The target was an HTH dtxR-type domain-containing protein from Haloferacaceae. Its site was a largely helical surface of charged and nonpolar residues, and the binder was a nanobody (VHH).

Target sequence: MGQLPRYLVAICELERCHGSPVPTGSVATELGRSPSTTTEMIQRLEDEGLVVYERYAGVSLTPEGERKAAELTHTFETLCTFCRDILQLEDYEAEAMRLTGSVSPVVADRLEATLLE

Starting nanobody: QLQLVESGGGLVQAGGSLRLSCTASGSVSGMGWFRQGPGKEREFVAYIGVILGSKYYADSVKGRFTISRDNAKNTLYLQMNSLKSEDTAVYYCAAERPYSTYLDVWGKGTRVTVSS

Co-folded model of the target and the binder:
Amino acid sequence: MGQLPRYLVAICELERCHGSPVPTGSVATELGRSPSTTTEMIQRLEDEGLVVYERYAGVSLTPEGERKAAELTHTFETLCTFCRDILQLEDYEAEAMRLTGSVSPVVADRLEATLLE
Amino acid sequence: QLQLVESGGGLVQAGGSLRLSCTASGSVSGMGWFRQGPGKEREFVAYIGVILGSKYYADSVKGRFTISRDNAKNTLYLQMNSLKSEDTAVYYCAAERPYSTYLDVWGKGTRVTVSS
């Protein structure tokens, strides 16, 4: 899974603790990244319409950002099940992580419908 | 219908320990614990994420409470140590349905009373 999607997921998870908006410092701490790198990535997410960034207040998910985070999470869970149950891989979570972001939600949904059900 | 069932609440002396469990009847994504004390608003206690696997705690419980999850049993746990009277509350398990963007499934809660 690429860098940018990891920030989106972290913001989504942190909303469970902090509510919205999420402090940018909490995002940086969670991901072990510098404040400047974190701000840059948040701004890229904002450019894609996935978050709203308010300097000095924090970051919030847009409806599209929420939907995208949920898709990534479900895709990861589906790939974990596929790698574990069908491919019988020992390190199936690591493989699912590598595949998440490269395997589209459409492909993951088809895997679930055809091979996992 | 997806349901969350908490257990493990009860009466415990200050300084004691208690372990809460929450079993989901179907597939869930992220899971967490919330609590509501007498005359107070419901507040966050702990959350465990799926992809990042991170554990998040309210400052008031950090170092004393431990959240964990057994995915094979579809069960969430909260180990509560060094309990204080201010931990007295109804504890709720909450979860996200697959494809959900919210903690939109809630249990009925389990009562924890910490006496002096």
């Amino acid at each position: 899974m690429g860098q940018l999607p990891r920030y989106l997921v972290a913001i989504c998870e942190l909303e469970r603790c902090h509510g919205s908006p999420v402090p940018t410092g909490s995002v940086a701490t969670e991901l072990g990244r510098s404040p400047s790198t974190t701000t840059e990535m948040i701004q890229r997410l904002e450019d894609e319409g996935l978050v709203v960034y308010e300097r000095y207040a924090g970051v919030s998910l847009t409806p599209e950002g929420e939907r995208k985070a949920a898709e990534l999470t479900h895709t990861f869970e589906t790939l974990c099940t596929f790698c574990r149950d069908i491919l019988q891989l020992e390190d199936y979570e690591a493989e699912a992580m590598r595949l998440t972001g490269s395997v589209s939600p459409v492909v993951a949904d088809r895997l679930e419908a055809t091979l996992l059900e | 219908q997806l349901q969350l069932v908490e257990s493990g609440g009860g009466l415990v002396q200050a300084g004691g320990s208690l372990r809460l469990s929450c079993t989901a009847s179907g597939s869930v994504s992220g899971m967490g614990w919330f609590r509501q004390g007498p005359g107070k608003e419901r507040e966050f206690v702990a959350y465990i994420g799926v992809i990042l696997g991170s554990k998040y705690y309210a400052d008031s419980v950090k170092g004393r409470f431990t959240i964990s999850r057994d995915n094979a049993k579809n069960t969430l746990y909260l180990q509560m140590n060094s309990l204080k009277s201010e931990d007295t509350a109804v504890y709720y398990c909450a979860a996200e349905r697959p494809y959900s963007t919210y903690l939109d499934v809630w249990g009925k809660g389990t009562r924890v009373t910490v006496s002096s």

All structures and binding effects were computed, and none was measured. Numbering runs sequentially along each chain and follows no antibody scheme. Every substitution was in the binder, and each variant was built from and compared with the incumbent, the best design up to that point.

## Variant 1: Y47W+S100Q

Binder Tyr47 lay against target Glu13 and Arg16, while Ser100 only grazed target Ala70. Y47W+S100Q left predicted binding about the same and was not kept. Trp47 retained the Arg16 contact but not that with Glu13, and Gln100 remained at the margin of Ala70, so the larger side chains found no new partner.

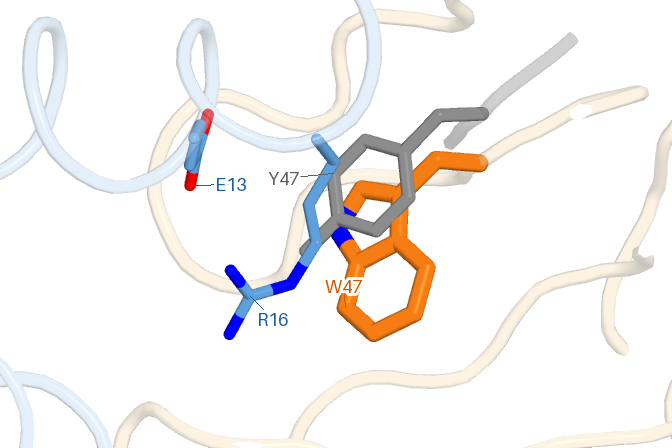
Y47W beside target Glu13 and Arg16, with the old side chain gray, the new one orange and target residues blue. Here and below, any dashes link polar atoms that lie close in one sampled model; the description keeps to bonds found in a majority of the models.

## Variant 2: T101Q

Binder Thr101 made a backbone hydrogen bond with target Arg16 and rested on Glu66. T101Q was predicted to weaken binding and was dropped. Gln101 kept both interactions and also reached target Arg67, so the contacts did not explain the decline. A long, flexible side chain may have been costly to hold in place there.

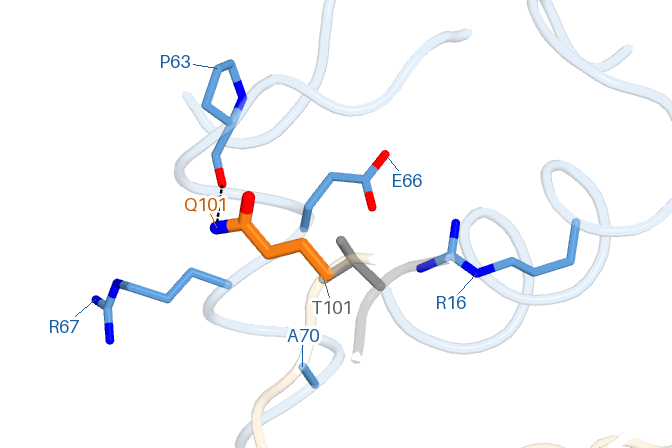
T101Q with target Arg16, Glu66 and Arg67.

## Variant 3: P98R

P98R replaced a binder proline that only brushed target His74. By the model, the variant was about as likely to bind, and the incumbent stood. Arg98 formed salt bridges with target Glu77 and Glu112 and a hydrogen bond with Thr78, but binder Val50 lost its backbone hydrogen bond to target Glu13. That loss, or the cost of stripping water from charged groups, may have offset the gains.

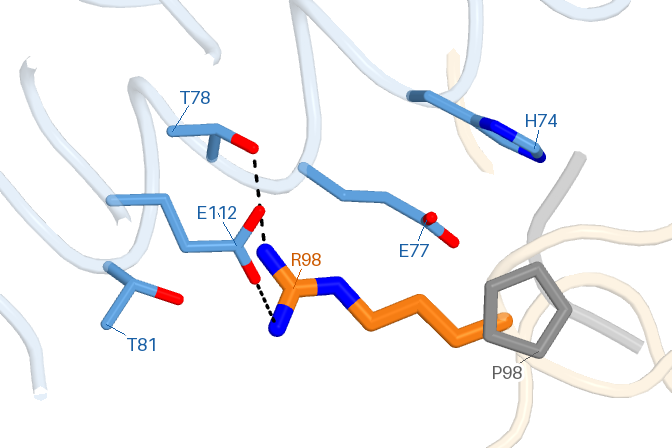
P98R with target His74, Glu77, Thr78 and Glu112.

## Variant 4: Y102E

Binder Tyr102 was hydrogen-bonded to target Glu66. Predicted binding hardly moved with Y102E, which was not retained. Glu102 lost that bond and made only faint contact with target Arg16, suggesting that the tyrosine's bond had contributed little.

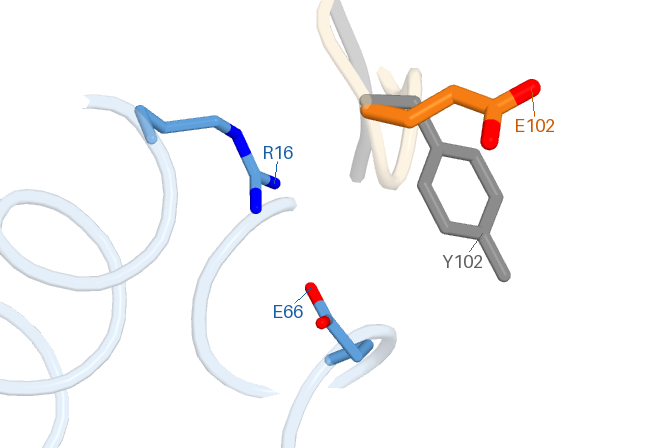
Y102E with target Arg16 and Glu66.

## Variant 5: S54G+Y99W

Binder Ser54 hydrogen-bonded to target Glu30, and Tyr99 lay on target His74 while bonding to it and to Asp109. S54G+Y99W was predicted to bind about as tightly as the incumbent, which remained. Gly54 gave up the Glu30 bond. Trp99 packed against Glu71 and His74 of the target and bonded only to the latter. Either both substitutions were tolerated or their effects cancelled.

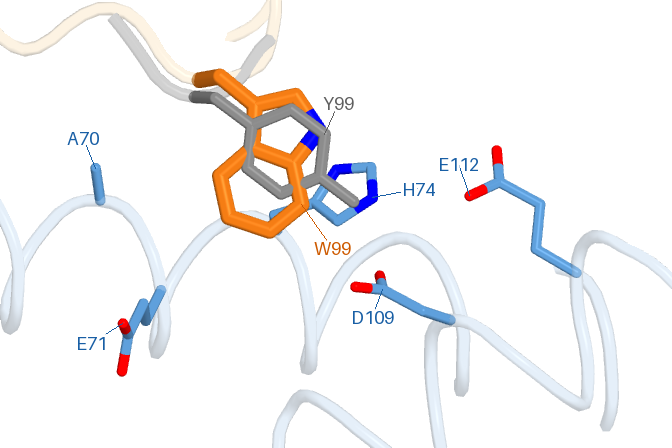
Y99W with target Glu71, His74 and Asp109.

## Variant 6: Y99S+T101K

Y99S+T101K altered the binder tyrosine that engaged target His74 and Asp109 and the threonine that engaged Arg16 and Glu66. The variant was less likely to bind, by the model, and was discarded. Ser99 had no stable contact, and Lys101 lay on Glu66 without the backbone bond to Arg16. The nanobody also shifted on the target, and its Tyr56 lost a hydrogen bond to target Glu13. The loop may have been less well anchored, though neither substitution could be blamed alone.

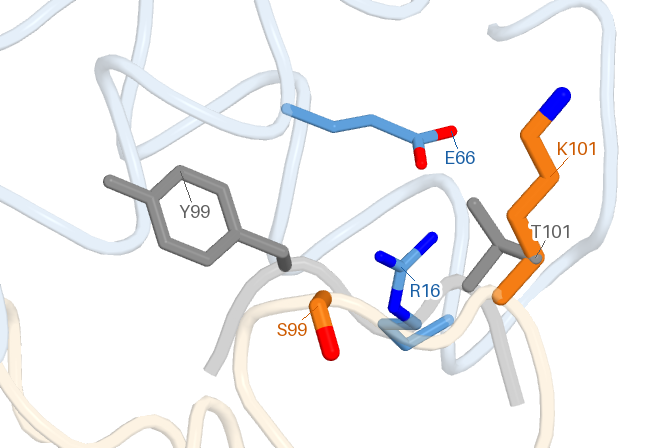
Y99S+T101K with target Arg16 and Glu66, the old binder superimposed on the new pose.

## Variant 7: Y99W

Y99W alone replaced the binder tyrosine bonded to target His74 and Asp109. It made no appreciable difference to predicted binding and was not kept. Trp99 lost both hydrogen bonds but packed against target Ala70, Glu71 and His74, so ring packing may have mattered more than those bonds. Comparison with variant 5 implied that S54G had also been roughly neutral.

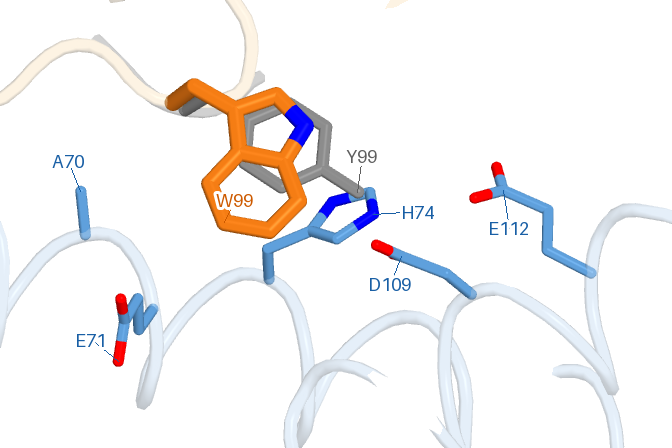
Y99W with target Ala70, Glu71, His74 and Asp109.

## Variant 8: I51L+E96A

Binder Ile51 sat in a mostly nonpolar patch of target Val9, Leu72, Thr73, Phe76 and Met97, and binder Glu96 formed a salt bridge with target Arg16. I51L+E96A was predicted to bind more tightly and became the incumbent.

Leu51 kept the whole patch and added target Met1, whereas Ala96 scarcely reached Arg16. Binder Ser29 switched its hydrogen bond from target Glu77 to Arg16, and binder Phe44 gained contact with target His18. The bonds from binder Val50 to target Glu13 and from Tyr99 to target His74 were lost. A better fit in the patch or the release of Arg16 to other partners could have helped, but this variant did not separate the two.

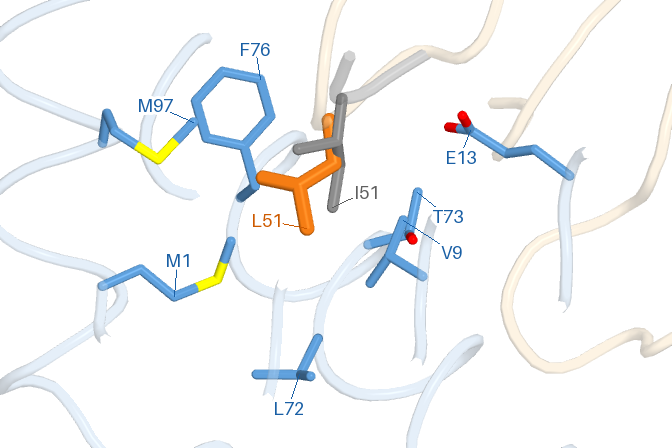
I51L among target Met1, Val9, Leu72, Thr73, Phe76 and Met97.

## Variant 9: V28N+S54N+L103V

In the binder, Val28 skimmed target Glu77, Ser54 bonded to target Glu30, and Leu103 leaned on target Arg16. V28N+S54N+L103V was predicted to bind more weakly and was set aside. Asn28 stayed peripheral, Asn54 lost the Glu30 bond, and the shorter Val103 hardly met Arg16. Because losing the Glu30 bond had been tolerated in variant 5, reduced packing on Arg16 was a plausible but unisolated cause.

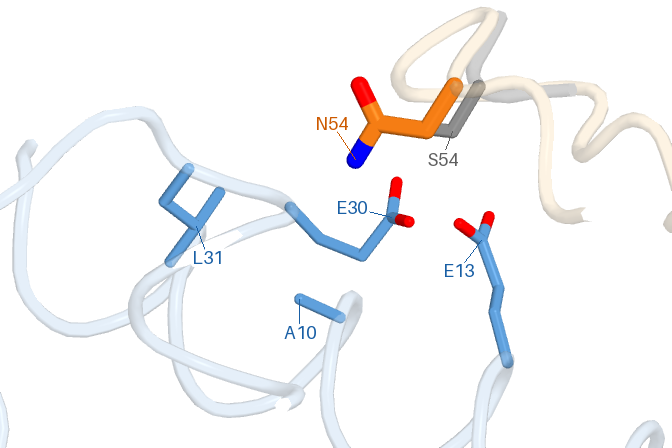
S54N with target Glu13, Glu30 and Leu31.

## Variant 10: S29N+S54R+Y99D

Binder Ser29 contacted target Arg16 and Thr73, Ser54 bonded to target Glu30, and Tyr99 engaged target Glu71, His74 and Asp109. By the model, S29N+S54R+Y99D made binding less likely, so the incumbent stayed. Asn29 hydrogen-bonded to Arg16 and Thr73, and Arg54 formed a salt bridge with Glu30, but Asp99 only grazed target Ala70. Removing the ring and putting a negative charge near acidic target residues may have outweighed the new bonds.

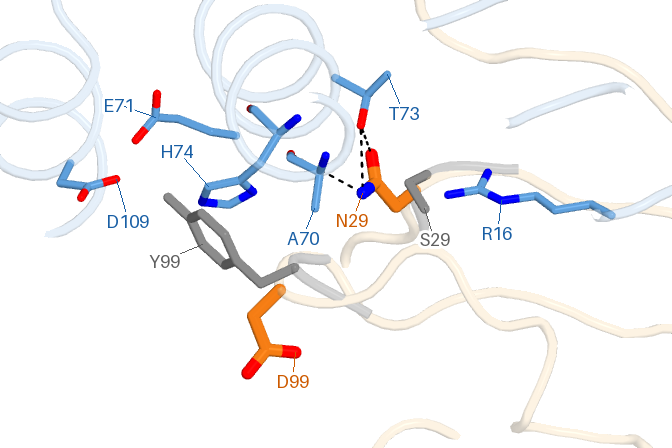
S29N+Y99D with target Arg16, Glu71, Thr73, His74 and Asp109.

## Variant 11: P98K

In this incumbent, binder Pro98 rested against target His74. P98K was predicted neither to strengthen nor to weaken binding appreciably and was not adopted. Lys98 added a hydrogen bond to His74 and a salt bridge to target Glu112. As with arginine, charge pairing here apparently returned about as much as it cost.

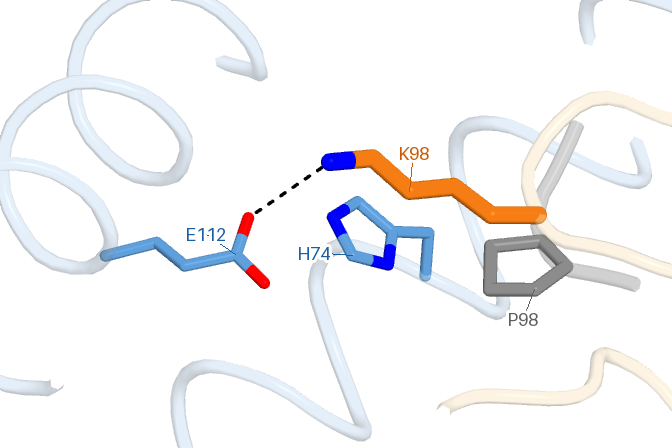
P98K with target His74 and Glu112.

## Variant 12: L51F+Y99H+T101S

Binder Leu51 occupied the nonpolar patch, Tyr99 engaged target Glu71, His74 and Asp109, and Thr101 touched and bonded to target Glu66. L51F+Y99H+T101S was predicted to strengthen binding, and all three substitutions were carried forward.

Phe51 contacted target Met1, Val9, Thr73, Phe76 and Met97, though no longer Leu72. His99 kept a ring against target His74, and Ser101 lay on Glu66 while making a backbone bond with target Arg16. Binder Ser29 returned from Arg16 to target Glu77, Val50 regained its bond to target Glu13, and Leu52 moved from target Arg6 to Glu93. An aromatic ring in the patch and a small residue at 101 may have seated the loops better, but their separate contributions were unresolved.

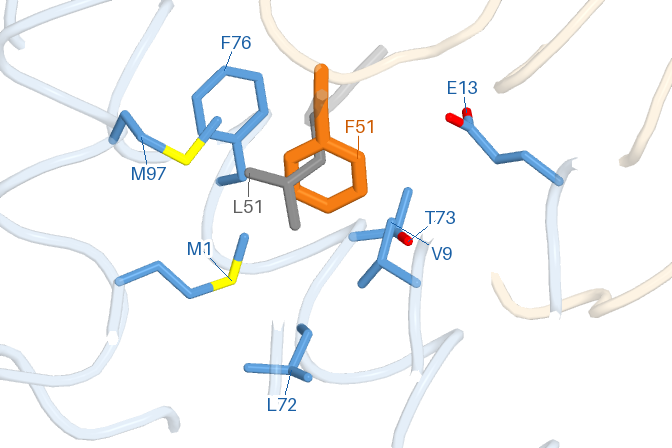
L51F among target Met1, Val9, Thr73, Phe76 and Met97.

## Variant 13: A96E

A96E restored the original glutamate in place of binder Ala96, which lay just within reach of target Arg16. The variant was predicted to bind far more weakly and was rejected. The salt bridge to Arg16 returned, but binder Ser100 lost its backbone bond to that arginine, and binder Phe44 and Leu52 lost contact with target His18 and Glu93, respectively. Glutamate may have drawn Arg16 away from a more favorable arrangement. This single reversal suggested that E96A had contributed in variant 8.

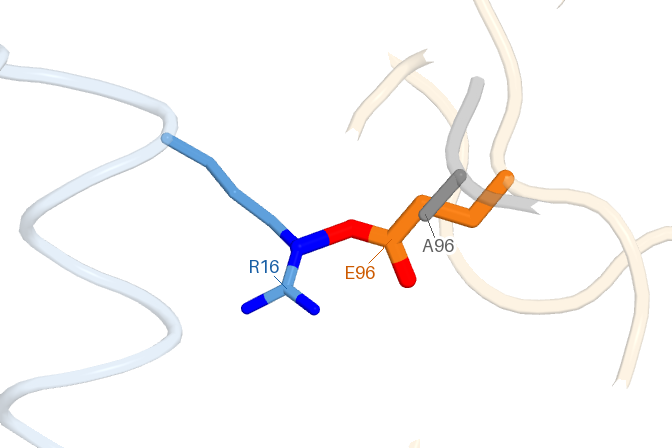
A96E with target Arg16.

## Variant 14: V50M+S101W

Binder Val50 made a backbone bond with target Glu13 and packed against Thr73, Phe76 and Glu77, while Ser101 contacted target Arg16 and Glu66. V50M+S101W was far less likely to bind, by the model, and was not kept. Met50 lost Glu13 and Phe76, and binder Ser29 and Leu52 lost target Glu77 and Glu93, respectively. Trp101 kept its partners and added a hydrogen bond to Glu66. The contacts pointed toward position 50, although extra bulk at either position could have been responsible.

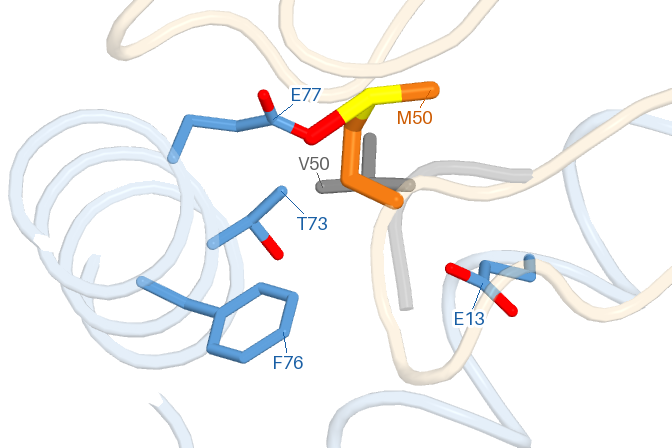
V50M with target Glu13, Thr73, Phe76 and Glu77.

## Variant 15: S54K

Binder Ser54 was by now hydrogen-bonded to target Glu13. With S54K, the nanobody was predicted to bind more tightly, and it replaced the incumbent. Lys54 formed a salt bridge with target Glu30 and a hydrogen bond to its backbone. Binder Tyr47 gained a bond to Glu13 as binder Tyr56 lost contact with it. A positive charge probably suited this acidic part of the site. Arginine had paired similarly in variant 10, where the other substitutions may have masked a benefit.

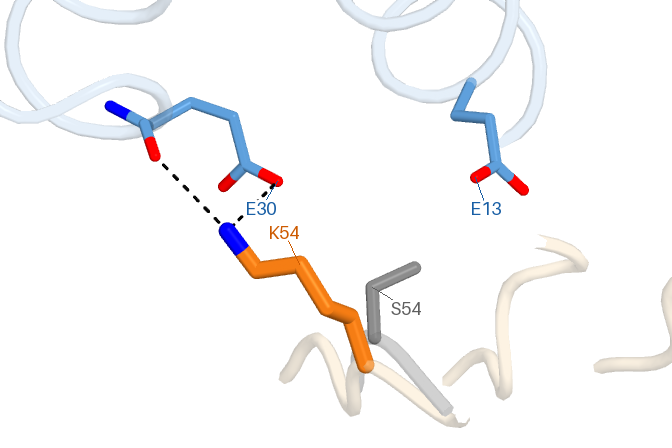
S54K with target Glu13 and Glu30.

## Variant 16: S29I+F51T

Binder Ser29 hydrogen-bonded to target Arg16 and Glu77, and binder Phe51 occupied the nonpolar patch. S29I+F51T was predicted to weaken binding greatly and was discarded. Ile29 traded both bonds for packing on target Ala70 and Thr73. Thr51 bonded to Thr73 and still touched target Met1, Val9 and Phe76, but no longer reached Met97. Placing a nonpolar residue among polar partners and a small polar one in the patch probably suited the site poorly, though the two effects were not separated.

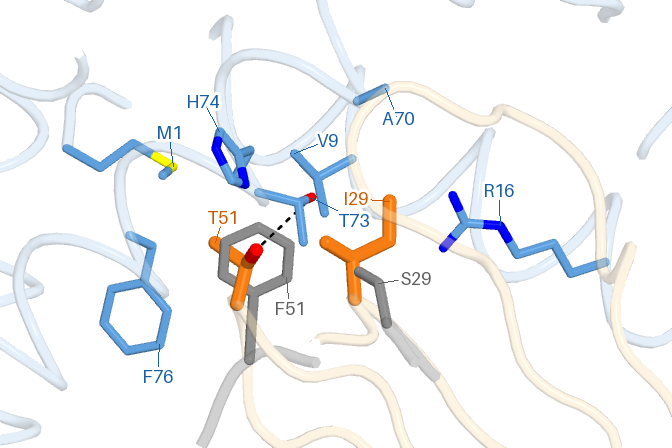
S29I+F51T with target Met1, Val9, Arg16, Ala70, Thr73 and Phe76.

## Final design

The best design was variant 15, which carried I51F+S54K+E96A+Y99H+T101S. By the model, it was far more likely to bind than the starting nanobody, and its interface was predicted with confidence.

Final nanobody: QLQLVESGGGLVQAGGSLRLSCTASGSVSGMGWFRQGPGKEREFVAYIGVFLGKKYYADSVKGRFTISRDNAKNTLYLQMNSLKSEDTAVYYCAAARPHSSYLDVWGKGTRVTVSS

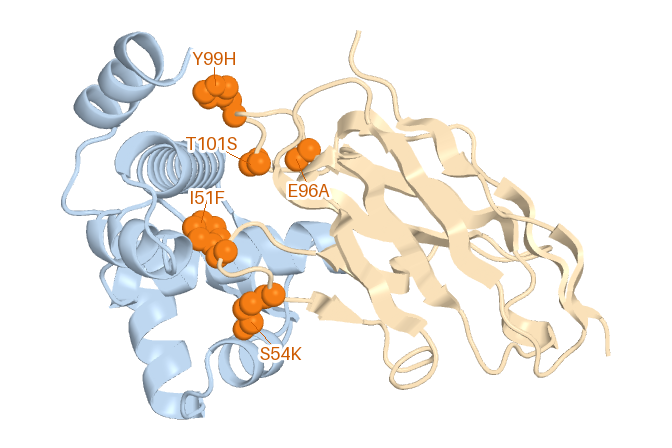
The final complex, with the target pale blue, the binder pale orange and the side chains that differ from the start as orange spheres.

The predictions favored a large hydrophobic residue at binder position 51, against target Met1, Val9, Thr73, Phe76 and Met97, flanked by binder Val50 and Leu52. They favored lysine at 54 facing target Glu30, with binder Phe44, Tyr47 and Tyr56 covering the helix around target Cys17. Target Arg16 appeared best served by alanine at binder position 96, backbone bonds involving the serines at 29, 100 and 101, and packing from Leu103. At binder position 99, tyrosine, tryptophan and histidine all seemed acceptable against target His74.

The clearest thing to avoid, by the model, was glutamate at 96 despite its salt bridge, followed by long or bulky residues at 101. Loss of the ring at 99, methionine at 50, threonine at 51 and isoleucine at 29 also appeared in disfavored variants, though only alongside other substitutions. Added salt bridges from position 98 brought no predicted gain.